# Nanobody substitutions against a mycobacterial monooxygenase

The target was an antibiotic biosynthesis monooxygenase from Mycobacteriaceae, possibly one domain of the full protein.

Target sequence: MSPTLLHLPILAGQTPETKEFLAELSGPRAQAYAESQRALEVGKEAWFITRSGDDDILVAYLESVDFAVALQRMSASAQPFDRWFKDRLRSCTGLDLDNPPAMSLPELAAYYTES

Starting nanobody (VHH): EVQLVESGGGLVQAGDSLRLSCTASGRTSSIRGTAWFRQAPGKEREFVSVIAKYFGWTDYADSVRGRFSISADSAKNTVYLQMNSLKPEDTAVYYCAVSKIYSGSGARPEELYDHWGQGTQVTVSS

Structure prediction before any mutation:
Amino acid sequence: MSPTLLHLPILAGQTPETKEFLAELSGPRAQAYAESQRALEVGKEAWFITRSGDDDILVAYLESVDFAVALQRMSASAQPFDRWFKDRLRSCTGLDLDNPPAMSLPELAAYYTES
Amino acid sequence: EVQLVESGGGLVQAGDSLRLSCTASGRTSSIRGTAWFRQAPGKEREFVSVIAKYFGWTDYADSVRGRFSISADSAKNTVYLQMNSLKPEDTAVYYCAVSKIYSGSGARPEELYDHWGQGTQVTVSS
């Protein structure tokens, strides 16, 4: 699996909504989230909120078989959880996962895993 | 709210270059995409170019691809449209517009854009 990092500045005033969105992933929606991640072939995903300048930044770290394929599958998905996920991410960050732009992602510079 | 001011328009000759600026003020942290549109006399307003703030993704209308270049200076909250090899057909009022949504194919329709500038006139004489 390959690591991917996303930096998604949170829209002004949307940090509380972003925290609620993330809490639902580990709370009432945890099983649907796990099923969605399996369908995307994402084996790990961690979400962080940090501050950079005047912005709060939603940071996603994930490990997937193929991120470009995962992105295409999410874009094409009409599953109820995936539609909810895309709507919440759009509301929090402005990213349109139904029509994702080509993304210049952070370069993986070093990686350790214990085998 | 966001306010947008375009500048850099003017009268030039065919083949010349011109650089337009769009400077944003106010609640600029919600801007995700900035686009240029243009409206020629008697025609509908049309998409010219777009830049996505955090991913550096750009797109261009076919009529300007290879001649126009969009760029951003985030320190100045300014987006530029470098227009090279200008033709009389490029004569129009040029508008900048911003959206809190950044999208690939969904970034071309006018309906995505929440705030618009007043426009700047570009006139290209033959």

The site comprised target strand residues L6 to I10, the adjoining L11 and A12, helical R90 and T93, and a loop from G94 to S104. Numbering is sequential along each chain and follows no antibody scheme. All structures and binding effects came from computer models, and none was measured.

The starting binder reached the strand through R32 in CDR1 and Y54 and F55 in CDR2, while its W57 and CDR3 residues 101 to 105 met the target loop. Each design was compared with the reference, the best design up to that point, initially the starting nanobody.

## Y102->H

Predicted binding, given Y102->H in CDR3, dropped sharply. The tyrosine had rested against target L95 and formed backbone hydrogen bonds with target G94 and D96. Histidine offers the same backbone groups, yet the variant could not be placed reliably, so the cause was unclear.

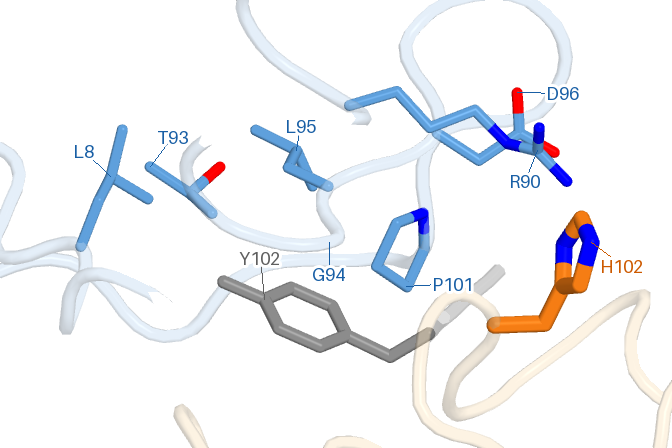
Y102->H overlaid on the reference pose near target G94, L95 and D96, with the old side chain gray, the new one orange and target residues blue. Here and below, any dashes link polar atoms that lie close in one sampled model; the discussion ignores those that don't recur across predictions.

## R32->Y + Y54->W

R32->Y + Y54->W made modelled binding much weaker. Binder R32 had hydrogen-bonded to the backbone of target P9, I10 and T93, and binder Y54 had leaned on P9. Tyrosine cannot reproduce arginine's spread of hydrogen-bond donors, and tryptophan adds bulk. Either could explain why no dependable complex emerged.

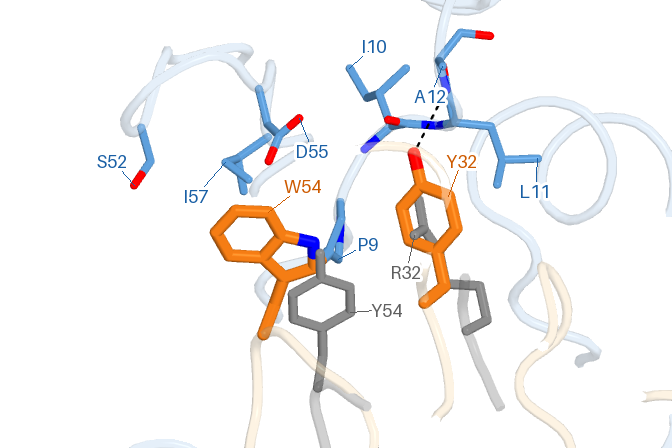
R32->Y + Y54->W near target P9, I10 and L11.

## Y54->I + W57->F

Under Y54->I + W57->F, predicted affinity moved upward, and this design became the reference. Both CDR2 positions kept their partners: binder I54 met target P9, and binder F57 met target P101 and A102. Smaller, wholly nonpolar side chains may have suited these proline and alanine surfaces better, though neither substitution could be credited alone.

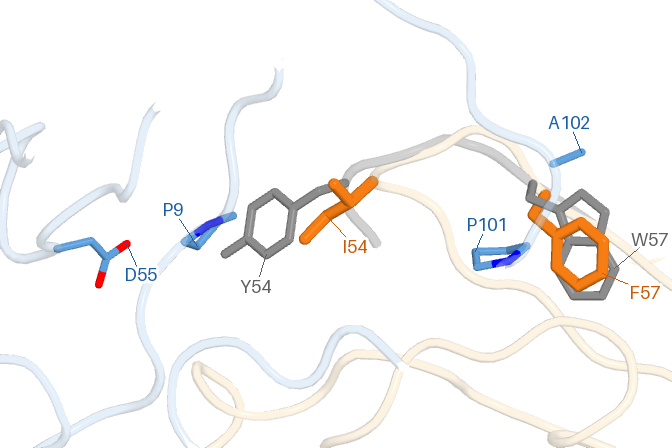
Y54->I + W57->F beside target P9, P101 and A102.

## S105->K

Engineered into the reference, S105->K greatly loosened computed binding. The CDR3 serine had hydrogen-bonded to target N99. Lysine's long, charged chain probably could not replace that short-range contact, and the variant's position on the target was uncertain.

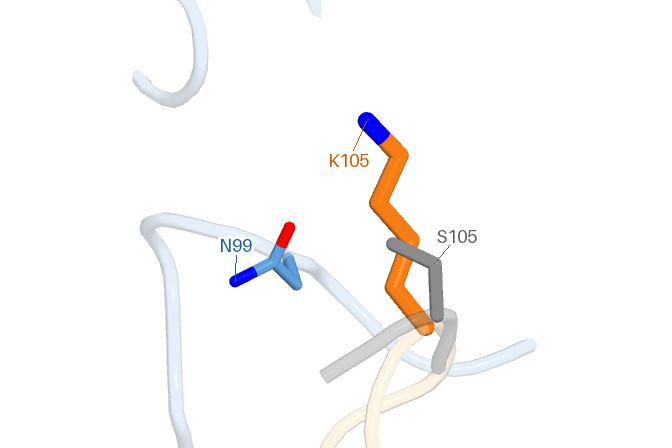
S105->K beside target N99.

## K100->L + I101->H

Predicted binding fell steeply with K100->L + I101->H, leaving no trustworthy arrangement. In CDR3, K100 had only grazed target L11 and G94, while I101 had sat against target R90 and G94. The pair removed a charge and made a hydrophobic contact more polar, and the two effects could not be separated.

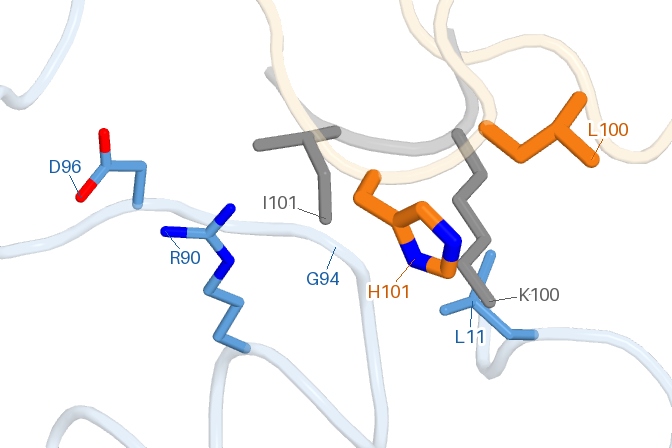
K100->L + I101->H overlaid on the reference pose near target L11, R90 and G94.

## K100->M

K100->M made expected binding far weaker, and the binder could not be positioned convincingly. Methionine keeps much of lysine's length without its charge. The lysine's faint contacts with target L11 and G94 did not explain so large a loss, so it may have helped shape CDR3.

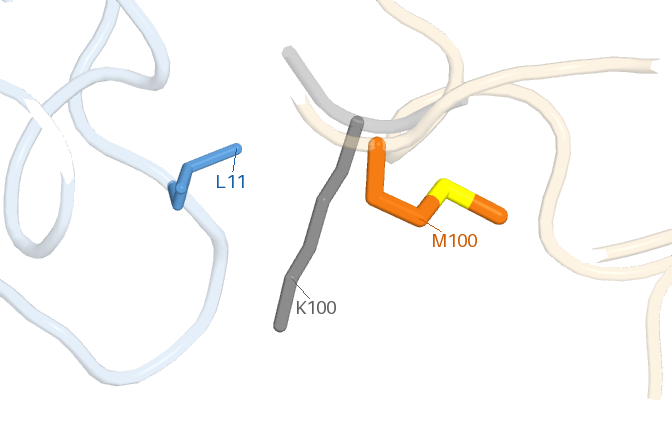
K100->M overlaid on the reference pose near target L11.

## G104->L

Under G104->L, computed affinity moved far downward, with no credible binding geometry. This CDR3 glycine had formed a backbone hydrogen bond with target N99. Glycine allows close approach and unusual backbone angles, and leucine may have interfered with either.

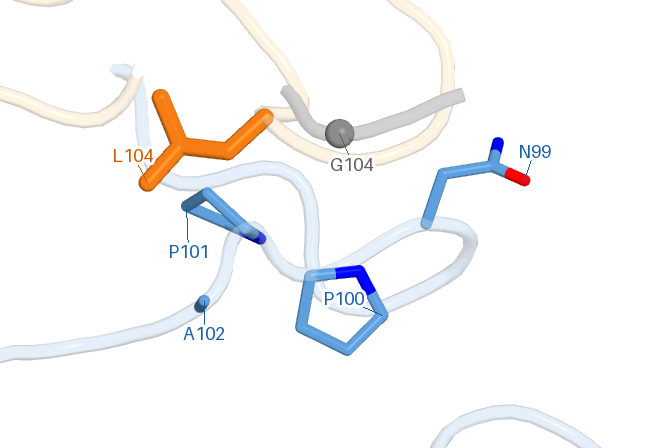
G104->L overlaid on the reference pose near target N99, P100 and P101.

## Y102->V + G106->D

Introduced together, Y102->V + G106->D loosened predicted binding. Binder V102 kept the backbone bonds to target G94 and D96 but exchanged contact with target L95 for P101. Binder D106 pressed against target N99, which the glycine had only brushed, and brought a negative charge near target D96. Repulsion there was a plausible cost, though binder F57 also lost contact with target A102.

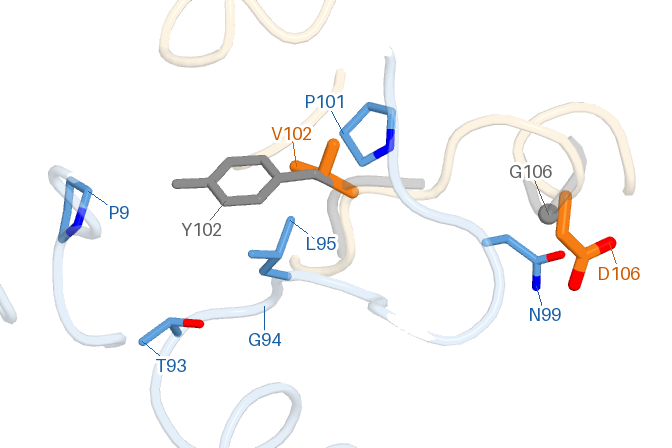
Y102->V + G106->D near target G94, L95, N99 and P101.

## R32->I + Y102->F

Modelled binding, given R32->I + Y102->F, dropped heavily, and the complex was poorly defined. Isoleucine could not supply the binder arginine's hydrogen bonds to the backbone of target P9 and T93. Phenylalanine removed only a hydroxyl from the ring beside target L95. The arginine seemed the likelier loss, but this pair did not isolate it.

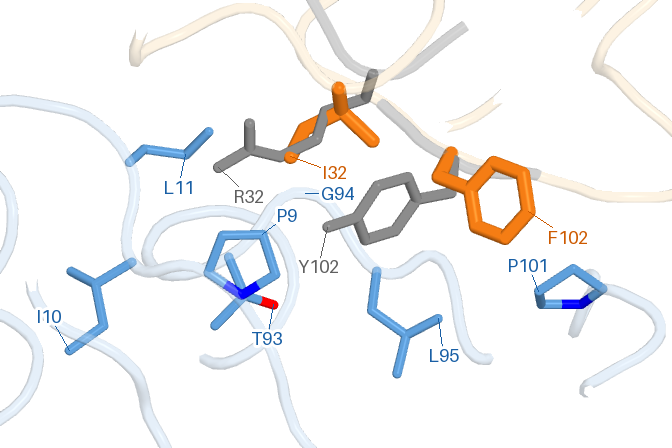
R32->I + Y102->F near target P9, T93 and L95.

## G104->S

G104->S made predicted binding much weaker. Even this small side chain, at the binder position bonded to the backbone of target N99, left no reliable placement. Leucine's bulk was therefore unlikely to be the whole explanation for the earlier loss.

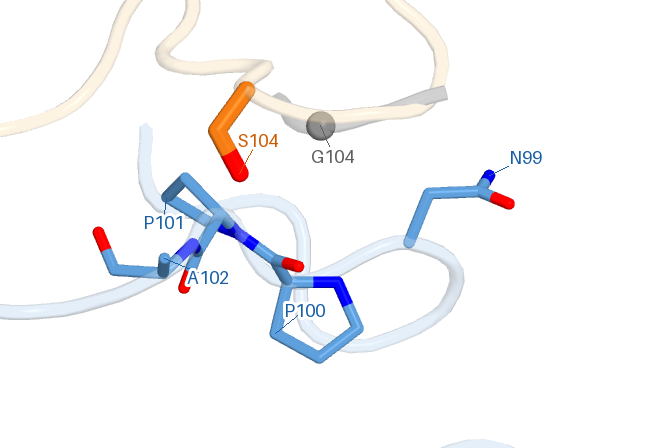
G104->S overlaid on the reference pose near target N99, P100 and P101.

## R32->K + L112->V

Under R32->K + L112->V, expected affinity fell a long way, and the binding mode was unresolved. Lysine kept the binder's positive charge but lacked the guanidinium group suited to bridging target P9 and T93. Charge alone may have been insufficient, although shortening CDR3 L112, in marginal contact with target R90, could also have mattered.

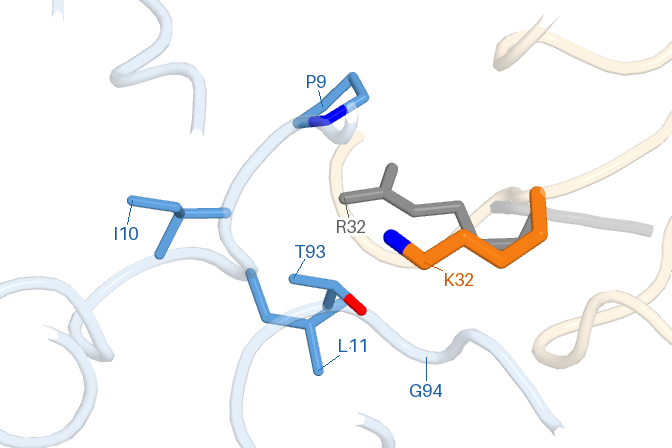
R32->K near target P9, L11 and T93.

## I101->N

Placed in the reference, I101->N severely loosened computed binding and gave no convincing complex. The binder isoleucine had lain against target R90 and G94. Asparagine is similar in size but polar, which suggested that this spot preferred a hydrophobic side chain.

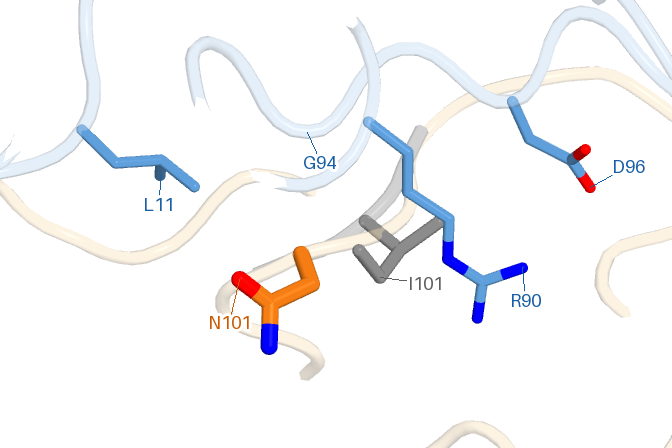
I101->N overlaid on the reference pose near target R90 and G94.

## R32->V + S105->D

Predicted binding dropped sharply with R32->V + S105->D, and no orientation could be trusted. Valine removed the binder's side-chain donors to target P9 and T93. Aspartate replaced the serine bonded to target N99, adding negative charge beside a loop that already held target D96. Either could have been responsible.

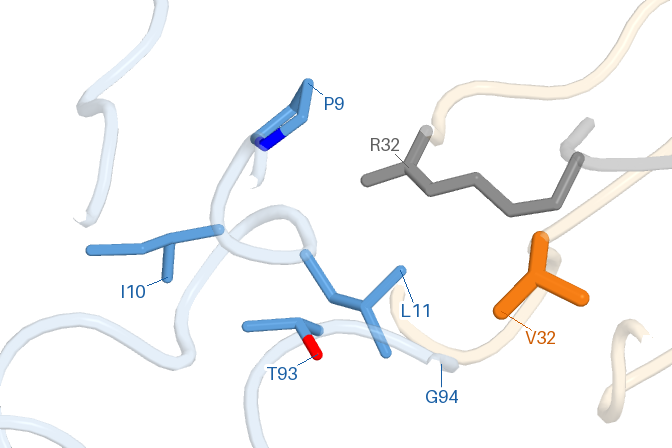
R32->V near target P9, L11 and T93.

## K100->R + Y102->H

K100->R + Y102->H made modelled binding far weaker, without a well-determined interface. Arginine preserved the binder's charge near target L11, while histidine again replaced the ring beside target L95. Since Y102->H had already caused a large loss alone, this design said little about arginine.

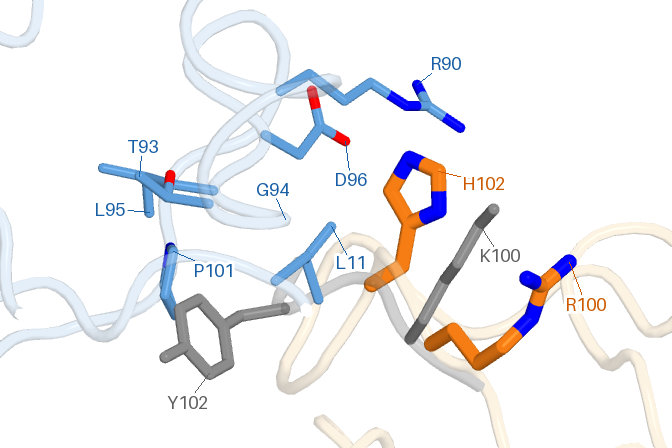
K100->R + Y102->H overlaid on the reference pose near target L11, G94 and L95.

## Y102->E

Under Y102->E, predicted affinity moved far upward, and the substitution joined the reference. Binder E102 kept the backbone hydrogen bonds to target G94 and D96 but gave up contact with target L95, and binder I101 no longer rested on target G94. An aromatic ring was evidently dispensable in the model. Glutamate may have improved the loop's conformation or solvation, but no new contact explained the gain.

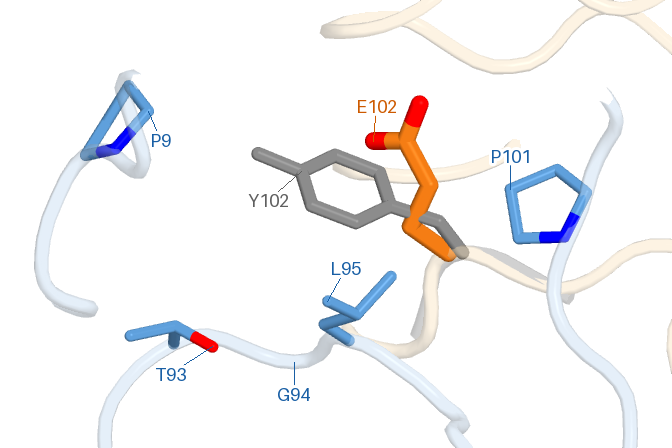
Y102->E near target G94, L95 and P101.

## G104->N

Added to the new reference, G104->N greatly loosened computed binding. The asparagine kept the backbone bond to target N99, hydrogen-bonded to the backbone of target P100, and touched target P100 and P101. Meanwhile, binder F57 lost its contact with P101. As with leucine and serine, a side chain here may have strained or crowded the loop, outweighing any added contacts.

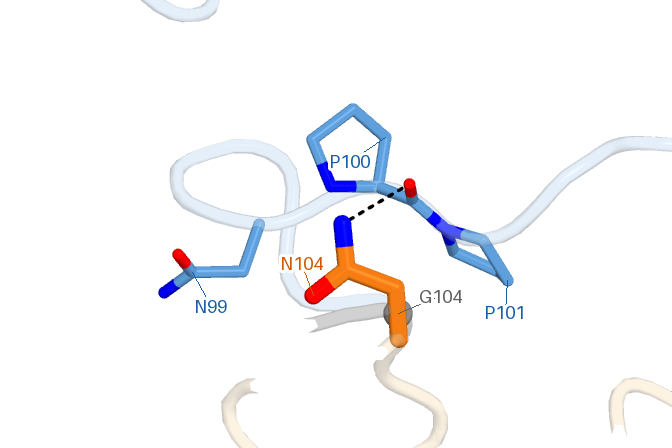
G104->N beside target N99, P100 and P101.

## F57->I

Predicted binding, given F57->I, fell steeply. Binder I57 still met target P101 and A102, so the contact partners did not account for the change. A flat aromatic face, which both tryptophan and phenylalanine provide, probably covered the proline better than a branched chain did.

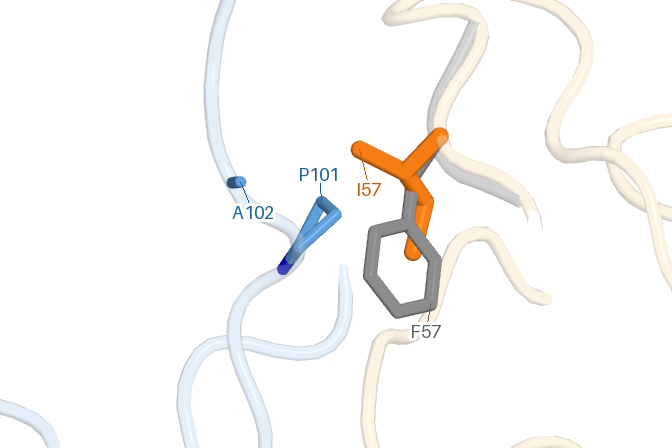
F57->I beside target P101 and A102.

## S30->N

S30->N made predicted binding stronger and was carried forward. In the reference, this CDR1 serine had hydrogen-bonded to the backbone of target A12. Asparagine kept that bond and also settled against target L11 and A12, so its extra reach probably improved the fit without sacrificing the polar contact.

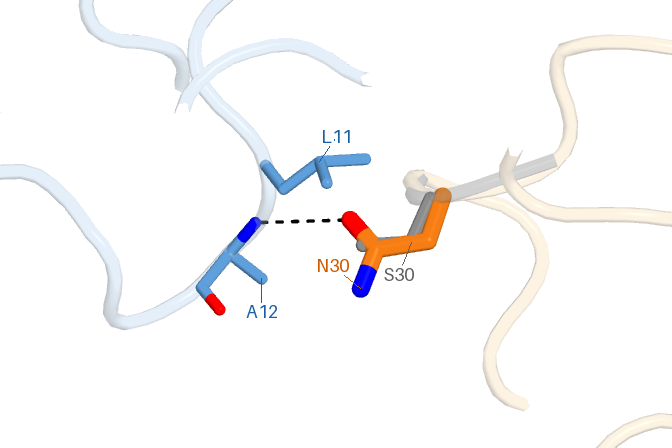
S30->N beside target L11 and A12.

## The resulting nanobody

The best design carried S30->N + Y54->I + W57->F + Y102->E. Its predicted binding was far better than the starting nanobody's, and its interface was modelled with confidence.

Final sequence: EVQLVESGGGLVQAGDSLRLSCTASGRTSNIRGTAWFRQAPGKEREFVSVIAKIFGFTDYADSVRGRFSISADSAKNTVYLQMNSLKPEDTAVYYCAVSKIESGSGARPEELYDHWGQGTQVTVSS

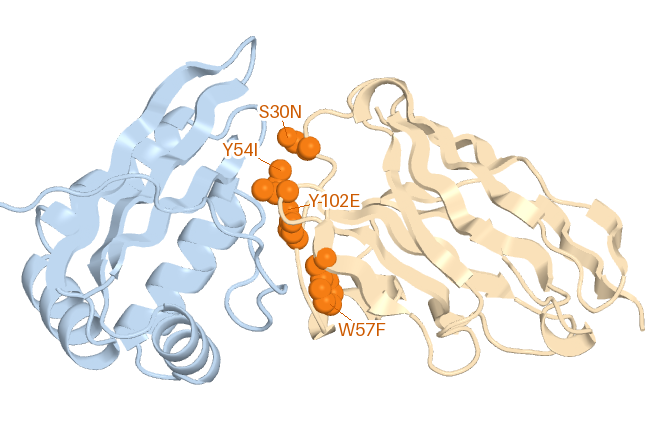
The final complex, with the target pale blue, the binder pale orange and side chains that differ from the start as orange spheres.

## What the predictions favored

Along the target's G94 to N99 loop, the predictions favored a CDR3 held by backbone hydrogen bonds from binder positions 102 and 104. Glutamate did best at 102, and glycine beat every alternative tried at 104. Small polar side chains, binder S103 and S105, bonded to target D96 and N99, although S103 was never varied. Hydrophobic binder I101 against target R90 and binder K100 near target L11 were both worth retaining.

Around the target strand, the predictions favored asparagine at binder position 30 and arginine at 32, both bonding to the target backbone, though R32 was only ever replaced alongside another substitution. CDR2 supplied nonpolar cover: binder I54 on target P9, the unvaried binder F55 on target L6, L8 and M103, and an aromatic ring at binder 57 on target P101 and A102.

The predictions argued against any side chain at binder 104, histidine at 102, asparagine at 101, methionine at 100, lysine at 105 and isoleucine at 57. Aspartate at binder 105 or 106 was also suspect, though each was tried only in a pair.